# Shaping a minibinder against an F-box associated domain

Here is our target, an F-box associated domain-containing protein from the IRL clade of legumes: MNASDNPRIGSLFNGAIHWLAFRCDIPMNVIVAFDLTERKVLEMSLPDDFAYNDPYYCDLWVFGEFLSLWSMGNDTVEIWVMKEYKVHSSWTITLVLPIDGISTQYFSPICCTNSGDIIGTDGSSGLVKYDDKGKFLDHRSYGNDERGSQVVMYVESLLSLPVVDSVQS

And here is our starting point, a 79-residue minibinder: MKKIEELLEKISEILSQKMNKEKIKELKQLLIELAKEYKKNGIDELIYKITKDDPPKGKHQTLYIYIIDGKYYAALYPN

Let's look at the site. The binder's third strand pairs with the target's backbone at F22 and C24, and its second helix rests against target F22, C24 and P27. Binder side chains also reach target I9, W19, R23, V32, V41 and E43.

Every structure and outcome you'll meet comes from computation, with no experiment behind it. We mutate only the binder, and each mutant is built from and compared with the best design so far, the incumbent.

## 1. Y64->I

We begin on the binder's second strand, where Y64 packs against target I9. With isoleucine there, predicted binding stays about where it was, and we keep the starting design.

I64 only grazes target N6, but the binder shifts and its P78 meets target Y56. Perhaps one contact makes up for the other.

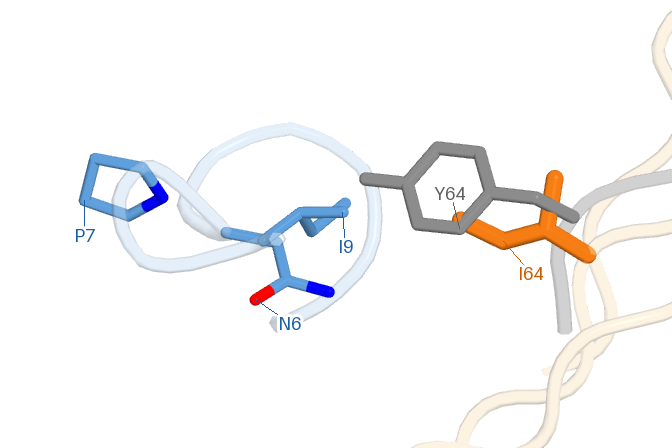
Y64->I near target N6, P7 and I9, with the old side chain gray, the new one orange and target residues blue. Dashes in these pictures mark polar contacts in a single prediction; only those that persist from model to model count as bonds in the text.

## 2. Y72->L

Y72, on the third strand, makes a backbone hydrogen bond with target C24 and lies against D25. In the model, leucine seems to hurt binding, so we drop it.

The backbone bond survives, but the side chain now packs on C24 instead of D25. As the pose moves, binder Y64 loses target I9 while P78 gains target Y56. The broad ring may seat this end of the strand better.

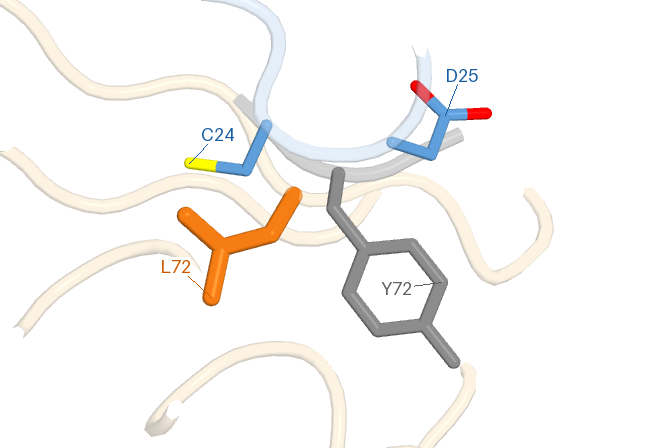
Y72->L beside target C24 and D25.

## 3. L31->I + K71->Y

Helix residue L31 packs on target F22, and K71, on the third strand, lies against target R23 despite their shared positive charge. Computed against the incumbent, this pair is strongly negative for binding.

No reliable pose emerges. Isoleucine's branching may fit the helix poorly, or tyrosine may crowd R23; we can't separate the two.

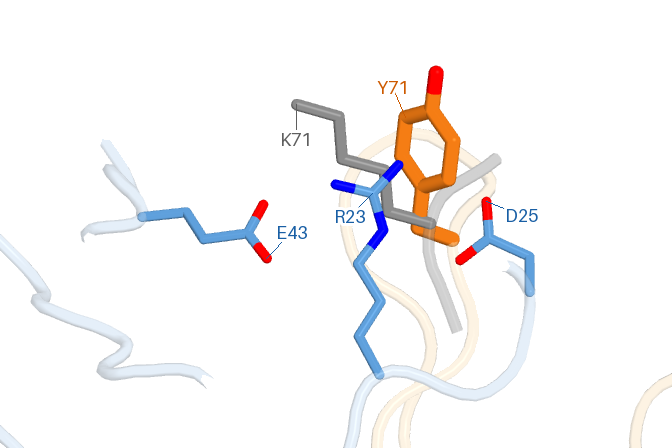
K71->Y with target R23, D25 and E43.

## 4. K71->G + L76->R

Again we change the lysine beside target R23, now with L76, which just brushes target P55. This mutant is predicted to be the weaker binder by far.

The model cannot place it with confidence. Glycine may loosen the strand, and arginine brings charge to a greasy position, so either could be responsible.

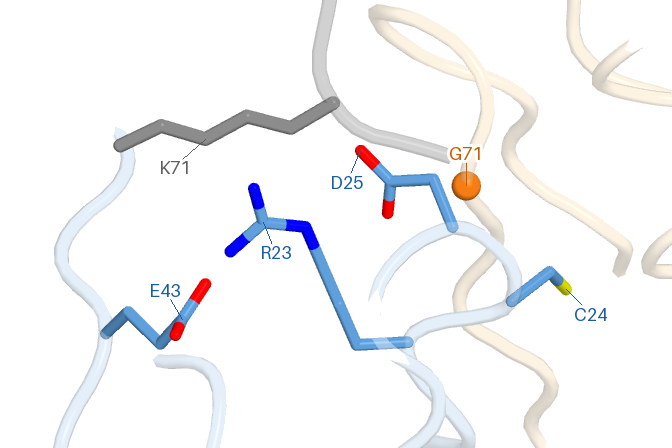
K71->G overlaid on the incumbent's pose, near target R23, C24, D25 and E43.

## 5. Y73->I + A75->Y

Y73 packs on target A21, R23, V30 and V32 and hydrogen-bonds to E43, while A75 sits lightly against target W19 and L20. Judged against the incumbent, the pair greatly diminishes predicted binding.

There is no dependable complex to inspect. Plausibly we have removed a ring that fills a hollow, added one where there is little room, or both.

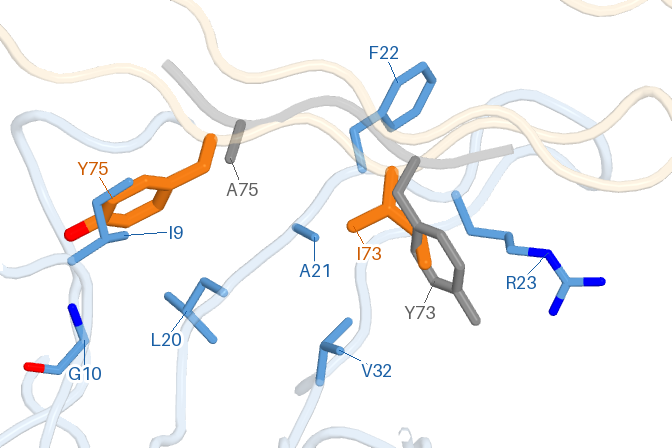
Y73->I + A75->Y overlaid on the incumbent's pose, among target I9, L20, A21, F22, R23 and V32.

## 6. K28->Q + K59->R

K28 packs on target F22 from the helix, and K59, on the second strand, barely reaches target Y56. Now, with these two mutations, predicted binding gets better, and we have a new incumbent.

In the adjusted pose, Q28 keeps the F22 contact and R59 packs on Y56. Arginine's flat charged group suits an aromatic ring, which could explain the gain, though neither mutation is tested alone.

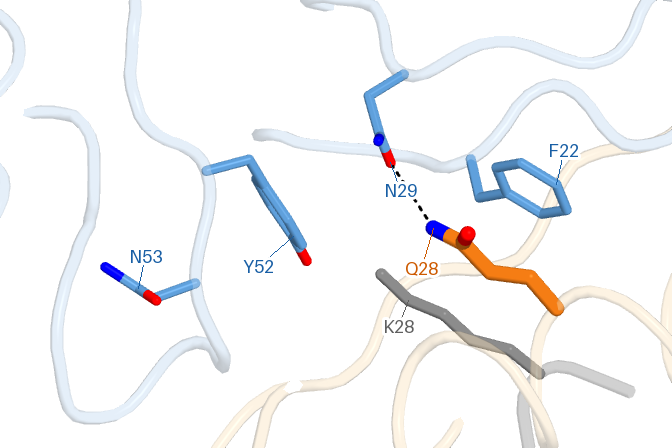
K28->Q near target F22, N29, Y52 and N53.

## 7. R59->K + A74->E

R59 rests on target Y56, and A74 forms a backbone hydrogen bond with target F22. This combination seems to hurt modelled binding badly, and we discard it.

No convincing pose remains. Since the starting design docks with lysine at 59, suspicion falls on the glutamate, which would bury a charge near F22.

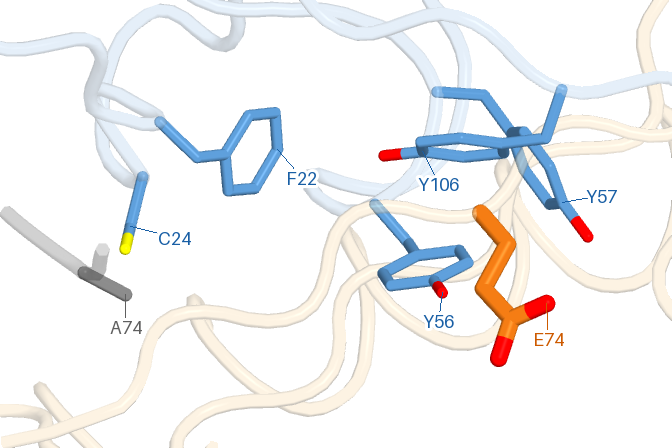
A74->E overlaid on the incumbent's pose, with target F22, C24, Y56, Y57 and Y106.

## 8. I32->V + Y77->F

Helix residue I32 touches target F22 and P27, and Y77, on the third strand, touches target I9. The computed outcome is positive for binding, so both mutations go forward.

V32 keeps the same partners, while F77 holds I9 and adds target W19. Losing the hydroxyl may let the ring settle on this hydrophobic patch, although valine could contribute too.

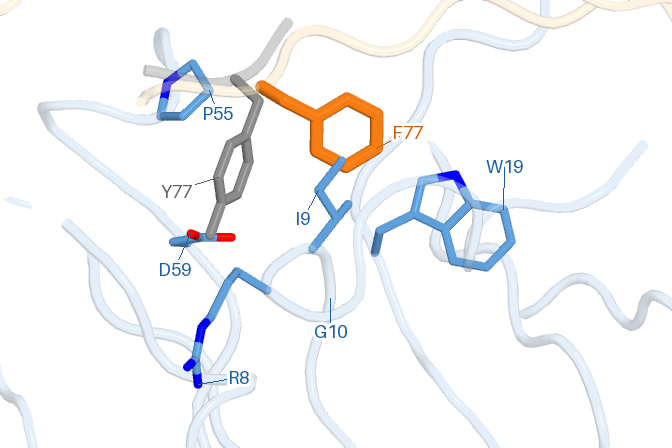
Y77->F with target R8, I9, G10, W19, P55 and D59.

## 9. A75->T

In the incumbent, A75 packs against target A21. The threonine mutant is predicted to be the stronger binder, and it takes over.

T75 hydrogen-bonds to the backbone of target L20. The pose shifts, with binder P78 gaining target Y56 and F77 giving up target W19. Here we can credit a single mutation, probably because threonine is compact, favors strands and offers a hydroxyl.

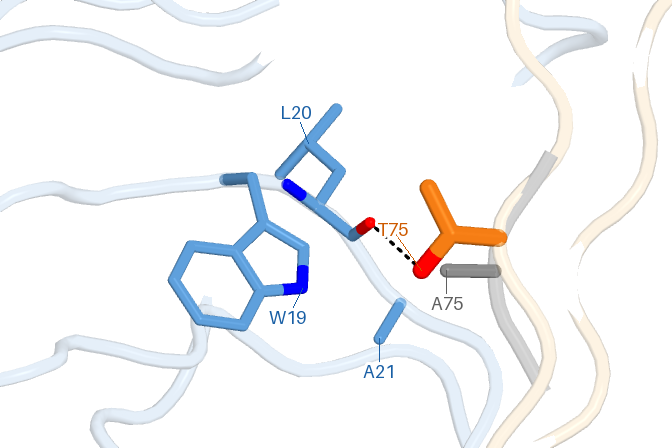
A75->T beside target W19, L20 and A21.

## 10. Q28->K + V32->I

Now we restore the original helix residues. Q28 currently packs on target F22 and hydrogen-bonds to N29, and V32 touches target F22 and P27. Against the incumbent, the reversal makes no real change in predicted binding, so Q28 and V32 stay.

Lysine and isoleucine make the same contacts, though the pose moves and some others lapse, including binder R59 on target Y56. This hints that the earlier gains owe more to R59 and F77.

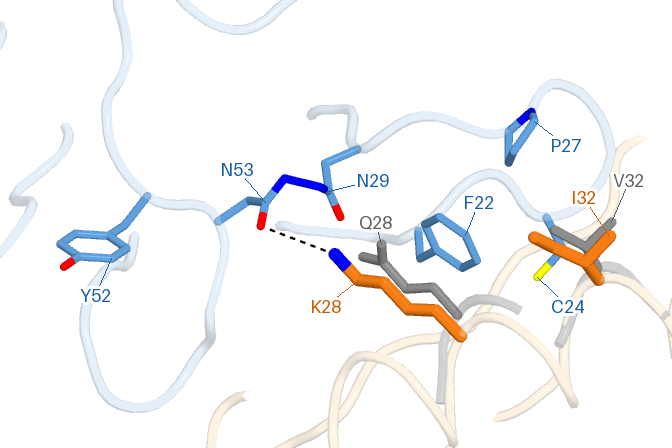
Q28->K + V32->I near target F22, C24, P27, N29, Y52 and N53.

## 11. Y73->F + L76->S

Y73 lies against target A21, R23, V32 and E43, hydrogen-bonding to the last, and L76 now packs on target P55. When it comes to this pair, predicted binding holds about level, and the incumbent stands.

F73 keeps the packing without the hydrogen bond, and S76 barely reaches P55. Meanwhile binder K71 forms a salt bridge with target E43, and I24 and A35 pick up target N53 and C24. The ring seems to matter more than its hydroxyl, though these gains may mask a cost.

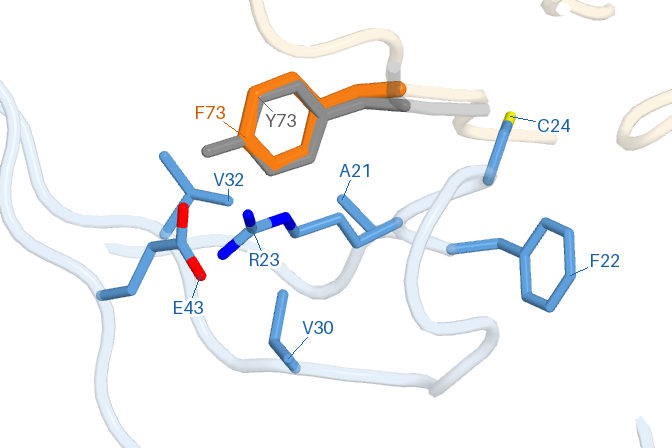
Y73->F among target A21, F22, R23, C24, V30, V32 and E43.

## 12. R59->M + A74->F

R59 both packs on and hydrogen-bonds to target Y56, while A74 pairs with the backbone of target F22. These mutations appear to hurt binding in the model, and we leave them behind.

M59 keeps only the packing. F74 retains the backbone bond and presses on F22, but binder L31 loses that ring and Q28 loses target N29. The added bulk may displace the helix, and the missing bond to Y56 may also count.

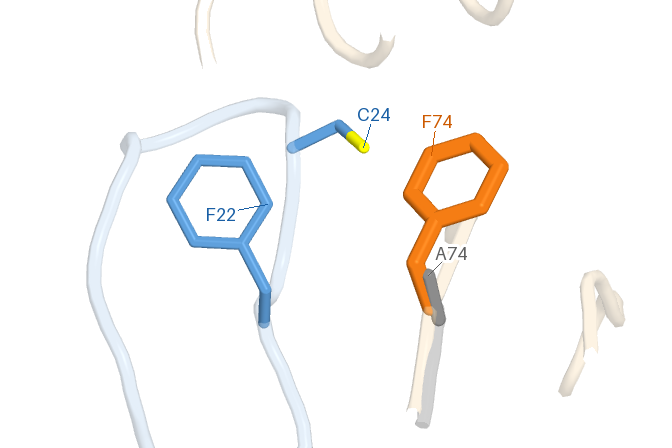
A74->F beside target F22 and C24.

## 13. A35->S + Y73->D

Helix residue A35 skims target C24, and Y73 covers the patch around target A21, R23, V32 and E43. Compared with the incumbent, the computed result is sharply negative for binding.

We get no trustworthy pose. Aspartate is the likelier cause, since it removes the ring and puts a negative charge near E43, but serine isn't cleared.

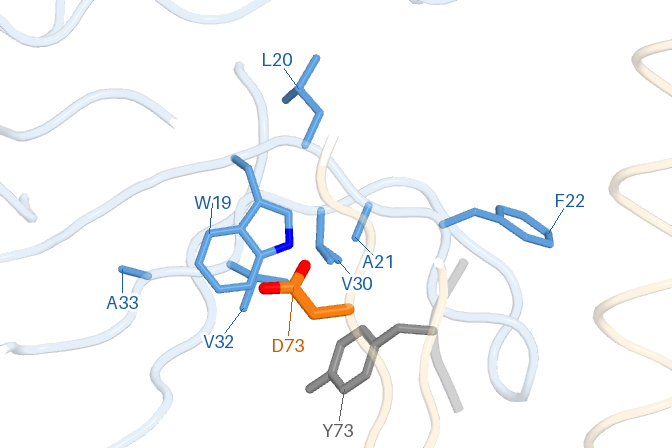
Y73->D overlaid on the incumbent's pose, with target W19, L20, A21, F22, V30, V32 and A33.

## 14. P55->K + P78->I

Watch the numbering here. The binder's own P55 sits in a loop with no steady target contact, while its P78 packs on target P55 and Y56. This mutant is predicted to bind more strongly and becomes the incumbent.

K55 also makes no lasting contact, and I78, in a shifted pose, packs on target D54 and P55. Isoleucine suits a strand better than proline, so it may be the source, but an indirect effect from the loop remains possible.

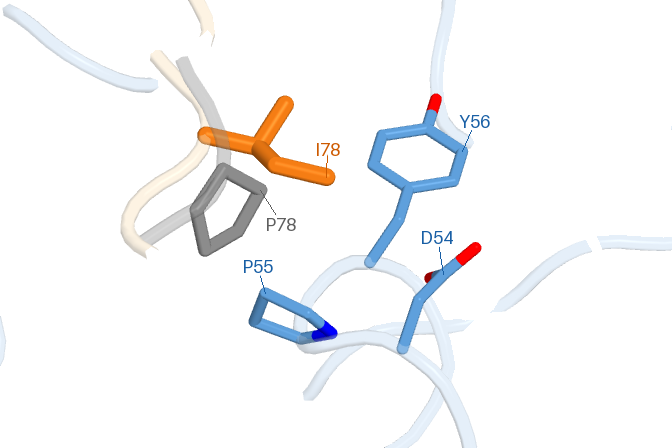
P78->I against target D54, P55 and Y56.

## 15. I68->V + K71->E

I68, on the second strand, packs on target V41, and K71 still lies beside target R23. Judged against the incumbent, the pair confers much poorer predicted binding.

The model finds no secure pose, although you might expect glutamate to welcome R23. Target D25 and E43 are also nearby and could repel it, or the shorter valine may lose V41.

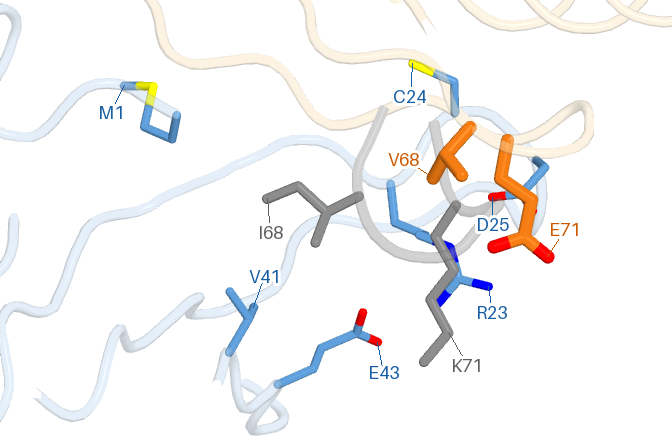
I68->V + K71->E overlaid on the incumbent's pose, near target M1, R23, C24, D25, V41 and E43.

## 16. Y64->S + Y73->I

Y64 now only grazes target D5, whereas Y73 packs on target R23 and V32 and hydrogen-bonds to E43. With both replaced, predicted binding gets far worse.

Again we lack a credible pose. Isoleucine at 73 has now fared badly with different partners, which points to the lost ring, although serine at 64 might also unsettle the fold.

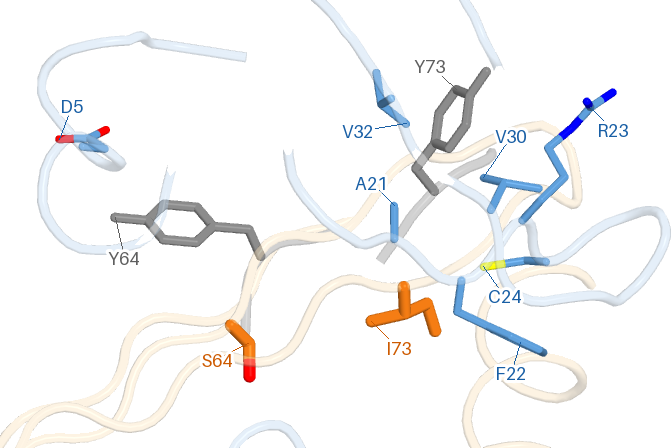
Y64->S + Y73->I overlaid on the incumbent's pose, with target D5, A21, F22, R23, C24, V30 and V32.

## 17. M19->F

M19, in a binder loop, packs against target D54. Phenylalanine seems not to matter for predicted binding, so methionine stays.

F19 touches the same aspartate, while the pose shifts and binder R59 leaves target Y56. A ring probably has little extra to offer this polar surface.

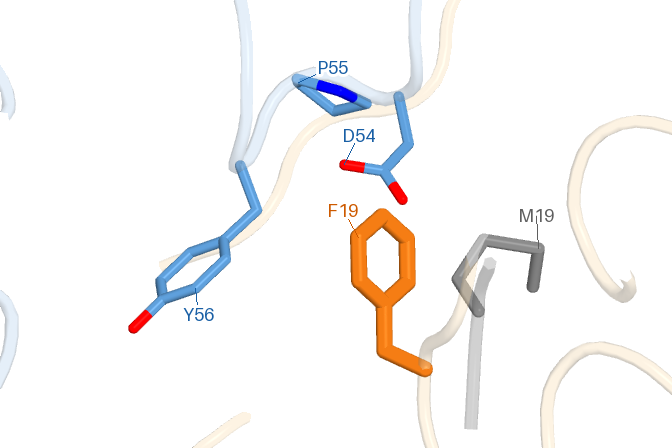
M19->F near target D54, P55 and Y56.

## 18. L31->A + F77->W

L31 packs on target F22, and F77 on target I9. The computed effect of this pair is negative for binding, and the incumbent holds.

Both contacts disappear. A31 only brushes target C24, W77 only brushes target P55, and binder T75 comes off target W19. Alanine looks too short and tryptophan too large, though we can't divide the blame.

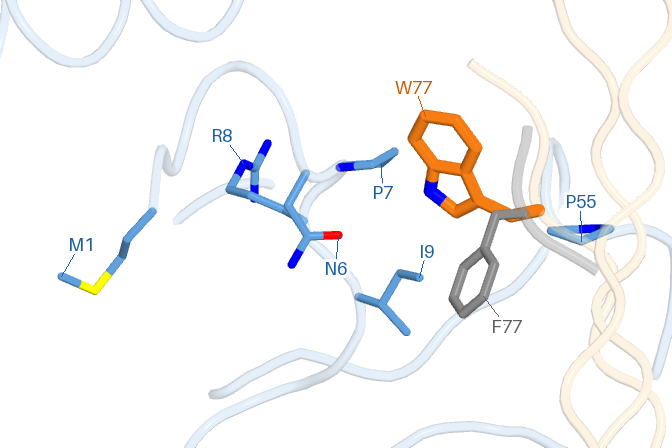
F77->W with target M1, N6, P7, R8, I9 and P55.

## The resulting design

Our best design is mutant 14, which carries K28->Q + I32->V + P55->K + K59->R + A75->T + Y77->F + P78->I. It has a confidently modelled interface and is predicted to bind far better than the start.

Here is its sequence: MKKIEELLEKISEILSQKMNKEKIKELQQLLVELAKEYKKNGIDELIYKITKDDKPKGRHQTLYIYIIDGKYYATLFIN

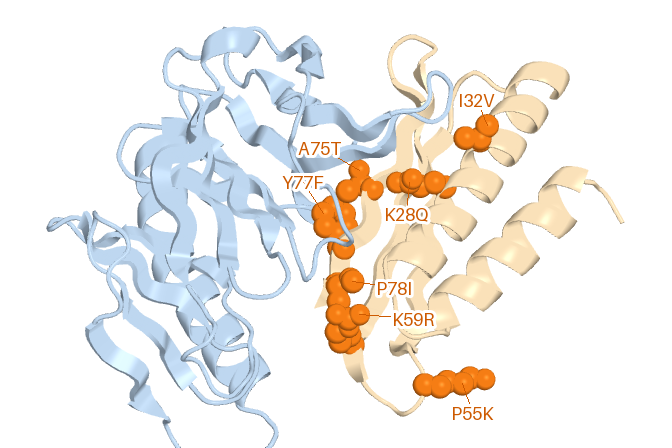
The whole final complex, target pale blue and binder pale orange, with side chains that differ from the start as orange spheres.

## What this target wants

The predictions favor a binder strand paired through positions 72 and 74 with target C24 and F22. Along it, they favor tyrosine over leucine at 72, an aromatic ring at 73 against target R23 and V32, a small residue at 74, and threonine at 75 to reach the backbone of target L20.

Other preferences come from paired mutations and are less certain. The models favor phenylalanine at 77 on target I9, isoleucine at 78 on target D54 and P55, arginine at 59 on target Y56, leucine at 31 on target F22, and isoleucine at 68 on target V41. Positions 19, 28 and 32 tolerate the alternatives tried.

As for what to avoid, the predictions argue against losing the ring at 73, adding charge or bulk at 74, and oversizing 75 or 77. And be wary of tidying away the like-charge pairing of binder K71 with target R23: every mutant that replaces that lysine, always alongside another mutation, is predicted to bind far worse.